# Nanobody design against a DUF2190 family protein

The target is a DUF2190 family protein from Hydrogenothermaceae: MLRYDRDDRVLIKNTGTSDIAANSLVKVGNWVGVAYTDIPAGQEGIIMTRGVFELPVADPTVAIASGDLLQYDGNGGVKPYDSTDTANPKIGKAFAEKIAGETTVLVTLMPELY

The starting nanobody, numbered sequentially along its chain: QVQLQESGGGLVQAGGSLRLSCAVSGSLSGFISLDWYRQAPGKQRELVASLPGQHLIYYADSVKGRFTITRDNAKNTVYLQMNSLKPEDTAVYYCHAKERSGFRGGRGPSYWGQGTQVTVSS

Predicted structure:
Amino acid sequence: MLRYDRDDRVLIKNTGTSDIAANSLVKVGNWVGVAYTDIPAGQEGIIMTRGVFELPVADPTVAIASGDLLQYDGNGGVKPYDSTDTANPKIGKAFAEKIAGETTVLVTLMPELY
Amino acid sequence: QVQLQESGGGLVQAGGSLRLSCAVSGSLSGFISLDWYRQAPGKQRELVASLPGQHLIYYADSVKGRFTITRDNAKNTVYLQMNSLKPEDTAVYYCHAKERSGFRGGRGPSYWGQGTQVTVSS
Repeated sequence: MLRYDRDDRVLIKNTGTSDIAANSLVKVGNWVGVAYTDIPAGQEGIIMTRGVFELPVADPTVAIASGDLLQYDGNGGVKPYDSTDTANPKIGKAFAEKIAGETTVLVTLMPELY
Repeated sequence: QVQLQESGGGLVQAGGSLRLSCAVSGSLSGFISLDWYRQAPGKQRELVASLPGQHLIYYADSVKGRFTITRDNAKNTVYLQMNSLKPEDTAVYYCHAKERSGFRGGRGPSYWGQGTQVTVSS
């Protein structure tokens, strides 16, 4: 259940032209989070900005150690922090090791990082 | 239990094409990753192509430009279109699906097909 004294759920408006699927990672304005429900184009919905999620990786060949700093990849996935990418925010840390060849990583989202 | 069944493998001449299919016993929307791996004799299984998440597509460098992964949500089927095949593409090809773990928690379970043989003769 959502309560006003929780800060891990944020109401956003999907101003894009595509629907946002539930459980997808999205950036809407200055918020990055995981959609709690489907959010059709032009409608409001809730994103989760904290918590541990299994999220897709931009490059499955890259190993990620537990605790590594992670960045939004610009397209619904995550990548290791790259200081030369100033367009995309840091979003959290790897919650567990991701070995090379795996297509997802566990991420603890940390909005304080952006 | 989720079941994956590959089909479409076979023997083909170099330069030829094959289309692999993976029939999934459940809705494709339940999976965070839908993937093709391959294992050549004497080698480790390697990721060939992947649909991780909603919008991402990944291809191994060795197949980029030649292979195309797609999905048909209505038929609960994942495809691998393989063009310009080379003898080095000879392997058993495996379909793989990774189920979502839900709102919070650990990793979702993985499911594998039994594999389909692709043999490319020179």

All structures and binding effects here are computational predictions, not experimental measurements.

## 1. What does F103Y do in the binder's CDR3?

Predicted affinity stays about the same. The binder's Phe103 rests against target Tyr36 and Phe53, whereas tyrosine, with its added hydroxyl, keeps no consistent contact. Losing that packing at no apparent cost suggests that it contributes little in this design. The starting sequence remains the baseline, the best design so far.

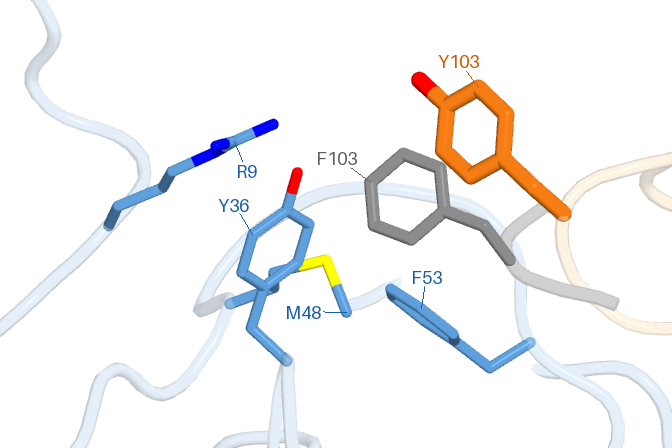
F103Y is shown with the old side chain in gray, the new one in orange, and target Arg9, Tyr36, Met48 and Phe53 in blue. These views use one predicted model apiece and draw its polar contacts as dashes; only those that persist from model to model count as bonds in the text.

## 2. How does G105S, also in CDR3, affect the design?

Computed binding is essentially unchanged. The binder's Gly105 only grazes target Val52 and Leu106, and serine makes no lasting contact. A small polar side chain seems to have little to gain or disturb here, and the baseline keeps glycine.

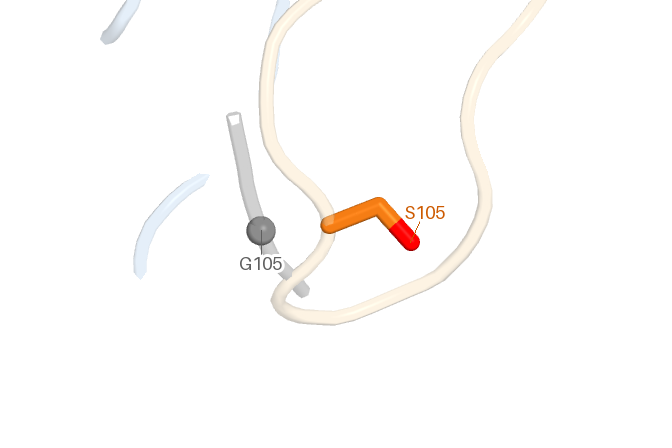
In this close-up of G105S, no target residue is near enough to be drawn.

## 3. What happens with L56I in CDR2?

Predicted affinity increases, and this variant becomes the baseline. The binder's Leu56 lies against target Pro56 and Asn75, while isoleucine keeps only Asn75. Next door, the backbone of binder His55 gains a hydrogen bond to target Asn75, although binder Phe103 loses contact with target Tyr36.

Isoleucine is the same size as leucine but branches closer to the backbone. That shape may settle CDR2 more favorably against the target loop containing Asn75.

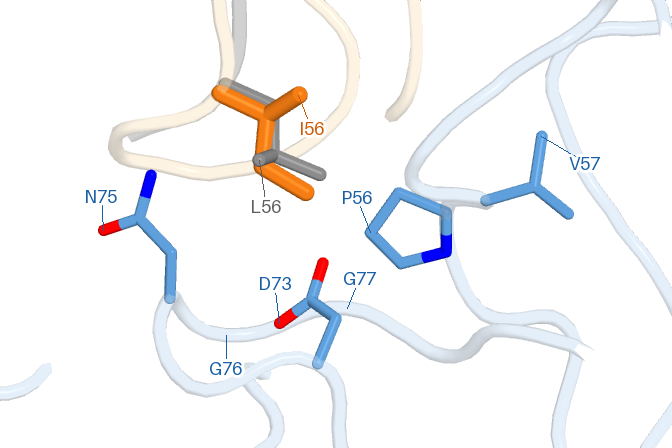
L56I is shown with target Pro56, Val57, Asp73 and Asn75.

## 4. What follows from the CDR3 charge reversal R107E?

Computed binding goes down, and the substitution is dropped. The binder's Arg107 lies along target Glu54 and Leu106, forms a salt bridge with Glu102, and hydrogen-bonds to Thr104 and the backbone of Glu97. With glutamate, the binder can no longer be placed on the target with confidence.

Arginine's long, positive side chain suits this acidic patch. Glutamate probably both forfeits the attraction and is repelled by the target's own glutamates.

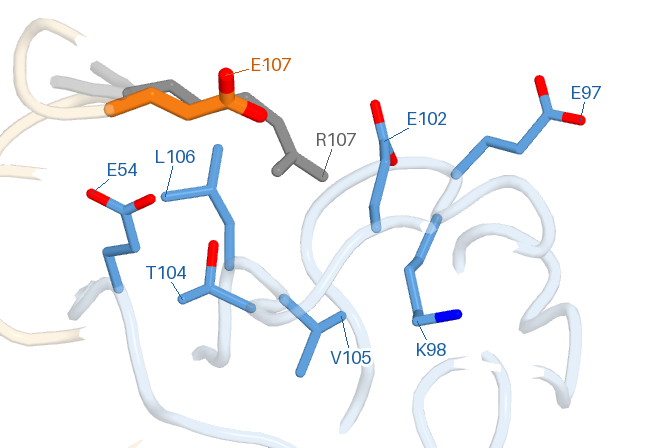
R107E is shown among target Glu54, Glu97, Glu102, Thr104 and Leu106.

## 5. Does G105N make a difference in CDR3?

It makes no appreciable difference to predicted affinity. Like the binder's Gly105, asparagine just brushes target Val52. Together with the serine variant, this suggests a peripheral position that tolerates small polar residues without benefiting from them. Glycine stays.

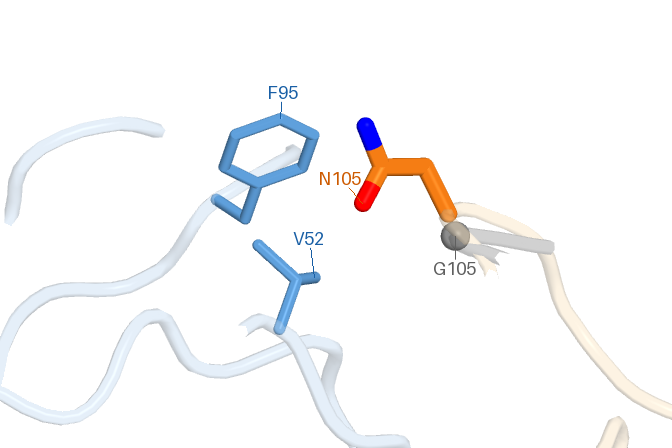
G105N is shown near target Val52 and Phe95.

## 6. How does the design respond to S33W in CDR1?

Predicted affinity decreases sharply, so serine is retained. The binder's Ser33 hydrogen-bonds to target Thr103, and the tryptophan variant yields no reliable bound arrangement.

Serine can supply a hydrogen bond in very little space. Tryptophan's bulky double ring probably cannot fit there and keeps the surfaces apart, although this variant cannot separate crowding from the loss of the hydroxyl.

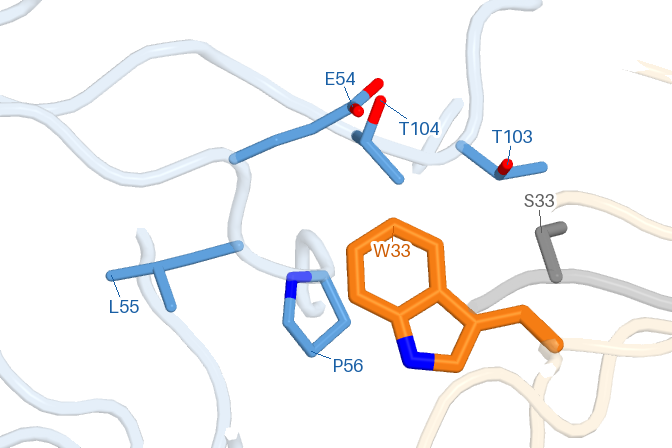
S33W is shown with target Glu54, Leu55, Pro56, Thr103 and Thr104.

## 7. What is the effect of P52I in CDR2?

Computed binding goes up by a large margin, and the variant, which also carries L56I, becomes the baseline. The binder's Pro52 only skims target Pro56, Val57 and Thr103. Isoleucine sits firmly against target Pro56, Pro60 and Thr103, and binder Ile56 gains contact with target Ala58. In exchange, binder Leu47 leaves target Thr103, and binder Arg107 loses its hydrogen bond to target Thr104.

The target's proline rings and threonine methyl group offer a nonpolar surface. Isoleucine reaches farther than proline and probably fills space that was left open. Removing proline's backbone constraint may also help.

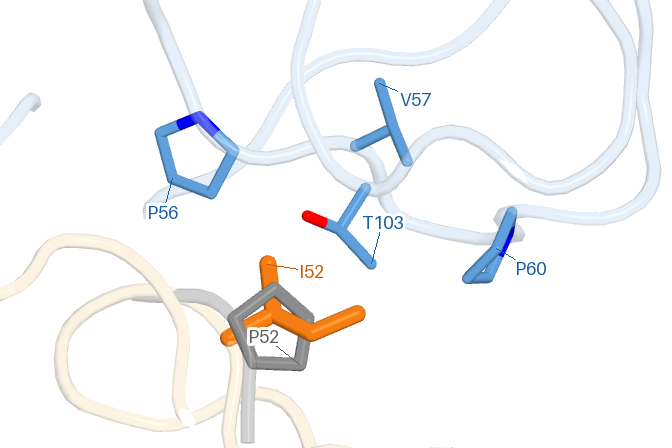
P52I is shown with target Pro56, Val57, Pro60 and Thr103.

## 8. What does R100G change in CDR3?

Predicted affinity increases, and R100G joins the baseline. The binder's Arg100 has only a glancing contact with target Asn23, and glycine has an equally faint one with target Glu54. The gains are nearby: the backbone of binder Ser101 hydrogen-bonds to target Glu54, and binder Phe103 now meets target Ala35.

The effect therefore seems indirect. Removing a large, charged side chain with no good partner may let CDR3 lie more comfortably on the target.

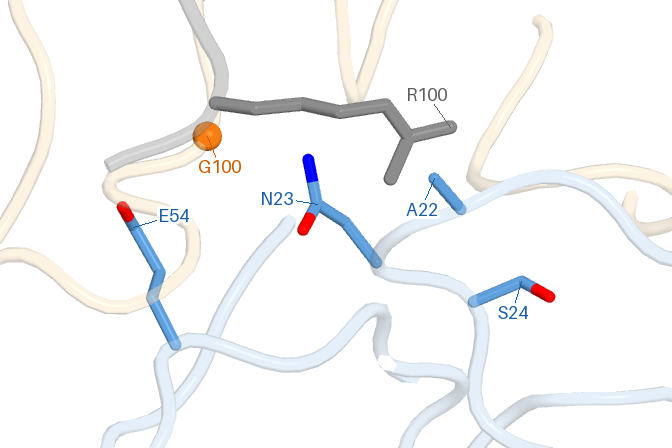
R100G is shown with target Ala22, Asn23, Ser24 and Glu54.

## 9. Where does I56V in CDR2 take the prediction?

Computed binding goes down, and Ile56 stays. Both side chains contact target Ala58. With valine, however, the backbone of binder His55 loses its hydrogen bond to target Asn75, and binder Lys98 no longer rests on target Thr104.

Valine has isoleucine's early branch but is one carbon shorter, while leucine has the size without the early branch. Both features may be needed to seat this loop well.

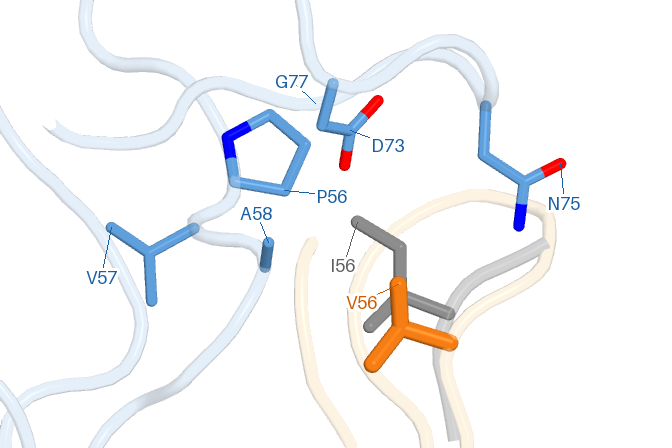
I56V is shown with target Pro56, Val57, Ala58, Asp73 and Asn75.

## 10. Does Y58F matter in CDR2?

Predicted affinity holds steady, and the baseline keeps tyrosine. Phenylalanine lies against target Pro60 and Thr61, just as the binder's Tyr58 does. Aromatic rings pair well with proline, and the hydroxyl appears to be dispensable.

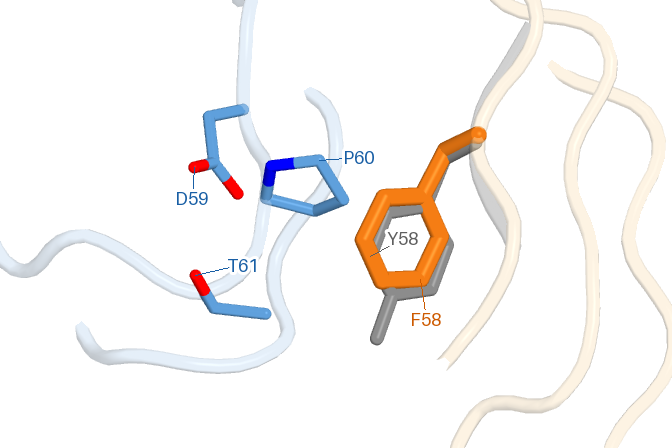
Y58F is shown beside target Asp59, Pro60 and Thr61.

## 11. And what about Y58H at the same position?

Computed binding is again about level, so tyrosine stays. Histidine keeps the contact that binder Tyr58 makes with target Pro60 but gives up Thr61. A smaller, more polar ring seems sufficient, which points to the proline as the more important partner.

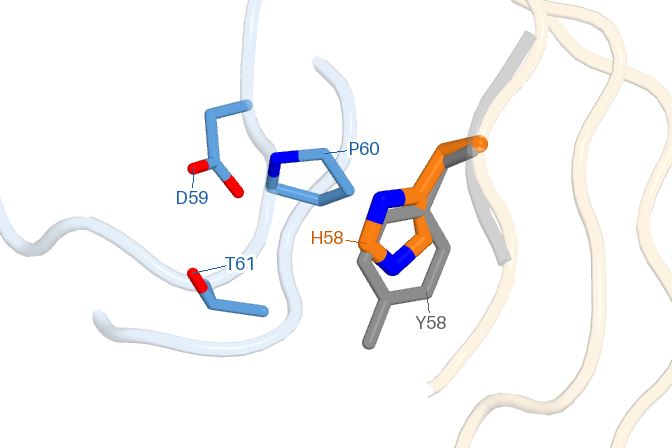
Y58H is shown with target Asp59, Pro60 and Thr61.

## 12. How does H55L in CDR2 compare?

There is no real change in predicted affinity, and histidine is kept. The binder's His55 both rests on target Asn75 and hydrogen-bonds to it through the backbone. Leucine preserves only the packing.

That hydrogen bond came with L56I and went with I56V. Since it disappears here without an evident cost, it is unlikely to explain those outcomes by itself.

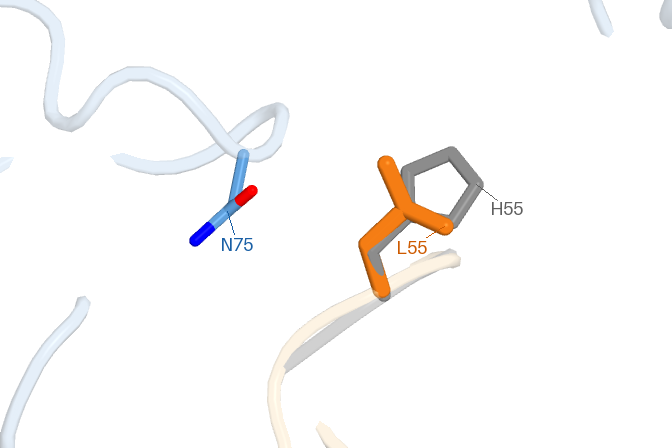
H55L is shown next to target Asn75.

## 13. What comes of Y58V in CDR2?

Predicted affinity decreases, and the variant is set aside. Where binder Tyr58 contacts target Pro60 and Thr61, valine reaches only Pro60. Histidine also lost Thr61 without a penalty, so the contact partners alone do not explain this. A flat ring probably covers the proline better than a short, branched side chain can.

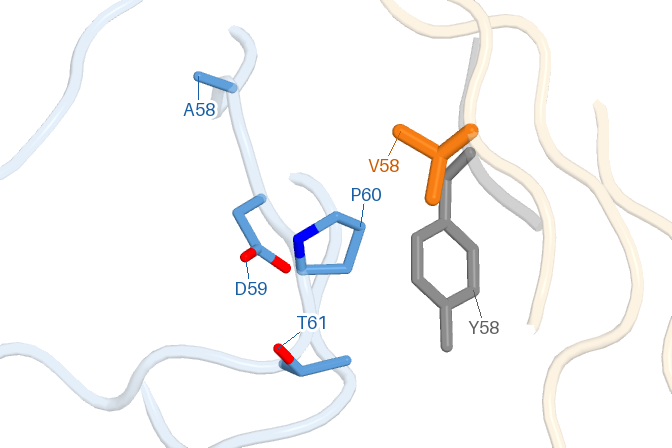
Y58V is shown with target Ala58, Asp59, Pro60 and Thr61.

## 14. What does G100M do to the prediction?

Computed binding stays much as it was, and Gly100 remains. In place of glycine's faint contact with target Glu54, methionine settles against target Asn23. Binder Lys98 gains packing against target Glu54, while binder Ser101 loses its backbone hydrogen bond to that residue.

Because a long, uncharged side chain does about as well as none, the benefit of R100G probably owes more to removing arginine than to glycine's flexibility.

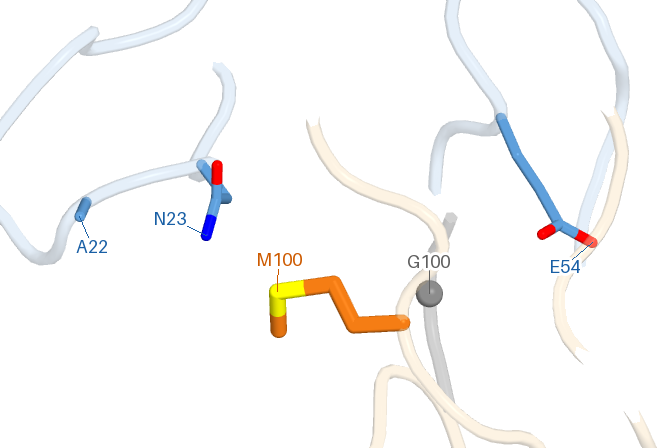
G100M is shown with target Ala22, Asn23 and Glu54.

## 15. How does Y58K fare in CDR2?

Computed binding goes down, so the baseline again keeps tyrosine. Compared with binder Tyr58, lysine retains target Pro60, loses Thr61, and lies against Asp59, with which it forms a salt bridge.

Salt bridges at a protein surface often yield little, because both charges already interact well with water. This one apparently cannot make up for the missing ring, a feature shared by every tolerated residue tried here.

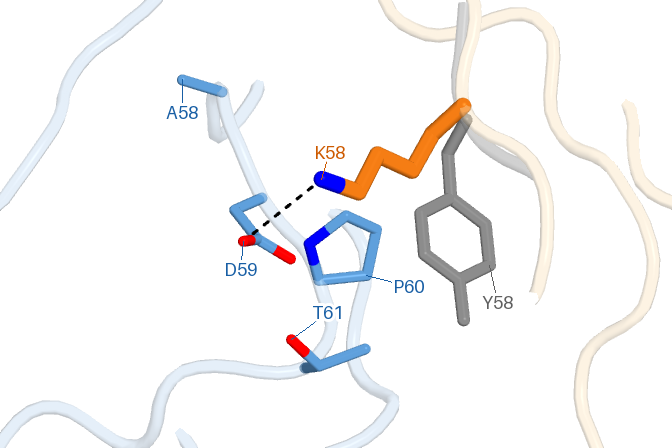
Y58K is shown with target Ala58, Asp59, Pro60 and Thr61.

## 16. What effect does Q54V have in CDR2?

Predicted affinity is effectively the same, and glutamine stays. The binder's Gln54 lightly brushes target Ala21 and Ser24, and valine only Ser24. Neither engages the target closely, which may be why exchanging polar for nonpolar chemistry matters so little.

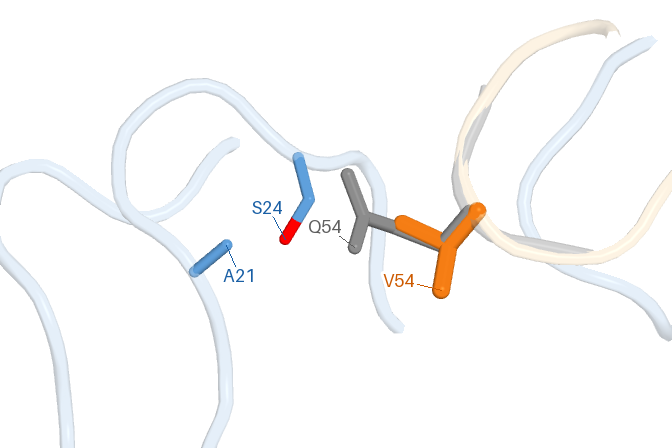
Q54V is shown near target Ala21 and Ser24.

## 17. What does F103Y do on the current baseline?

Predicted affinity decreases, and phenylalanine is retained. The binder's Phe103 now nestles among target Asn23, Val34, Ala35, Tyr36, Met48 and Phe53. Tyrosine keeps Tyr36, Met48 and Phe53 but loses the others, while binder Ile32 gains contact with target Glu54.

The same substitution was neutral in the starting design, where the ring was less enclosed. In this snug, largely nonpolar setting, a hydroxyl is probably harder to accommodate. A substitution's effect can change as the interface around it changes.

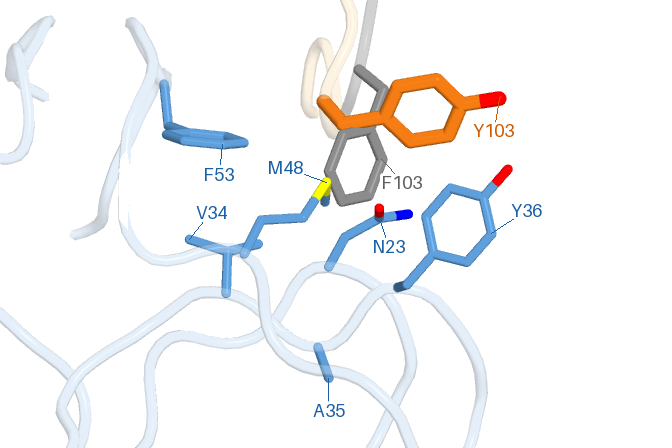
F103Y is shown with target Asn23, Val34, Ala35, Tyr36, Met48 and Phe53.

## The best design and what the predictions favor

The best design combines P52I/L56I/R100G. Its predicted affinity is far higher than that of the starting nanobody, and its interface is modelled with confidence.

Its sequence is: QVQLQESGGGLVQAGGSLRLSCAVSGSLSGFISLDWYRQAPGKQRELVASLIGQHIIYYADSVKGRFTITRDNAKNTVYLQMNSLKPEDTAVYYCHAKEGSGFRGGRGPSYWGQGTQVTVSS

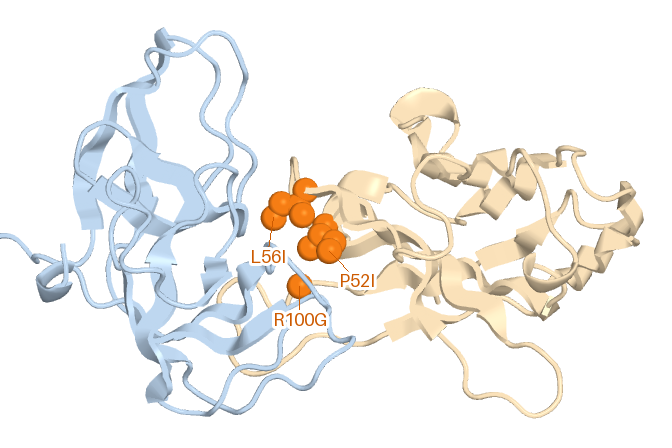
The final complex is shown with the target in pale blue, the binder in pale orange, and the side chains that differ from the start as orange spheres.

The predictions favor close nonpolar packing on the target stretch from Pro56 to Thr61. Binder Ile52 covers target Pro56, Pro60 and Thr103, and binder Ile56 meets target Ala58. Binder position 58 does best with an aromatic ring against target Pro60, whether tyrosine, phenylalanine or histidine. In CDR3, binder Phe103 suits the patch around target Tyr36, Met48 and Phe53.

The target's acidic surface appears to want well-placed positive charge and hydrogen-bond donors. Binder Arg107 lies along target Glu54 and hydrogen-bonds to Thr104, while the small binder Ser33 hydrogen-bonds to target Thr103. Binder Lys98 forms a salt bridge with target Glu54, and binder Ile32 rests on target Leu55, Pro56 and Thr104, but neither was varied, so their side-chain needs are untested.

Binder positions 54, 55 and 105 tolerate the substitutions tried, and position 100 accepts glycine or methionine. The predictions argue against great bulk at binder position 33, proline at 52, leucine or valine at 56, valine or lysine at 58, arginine at 100, negative charge at 107, and an added hydroxyl at 103 once that ring is closely packed.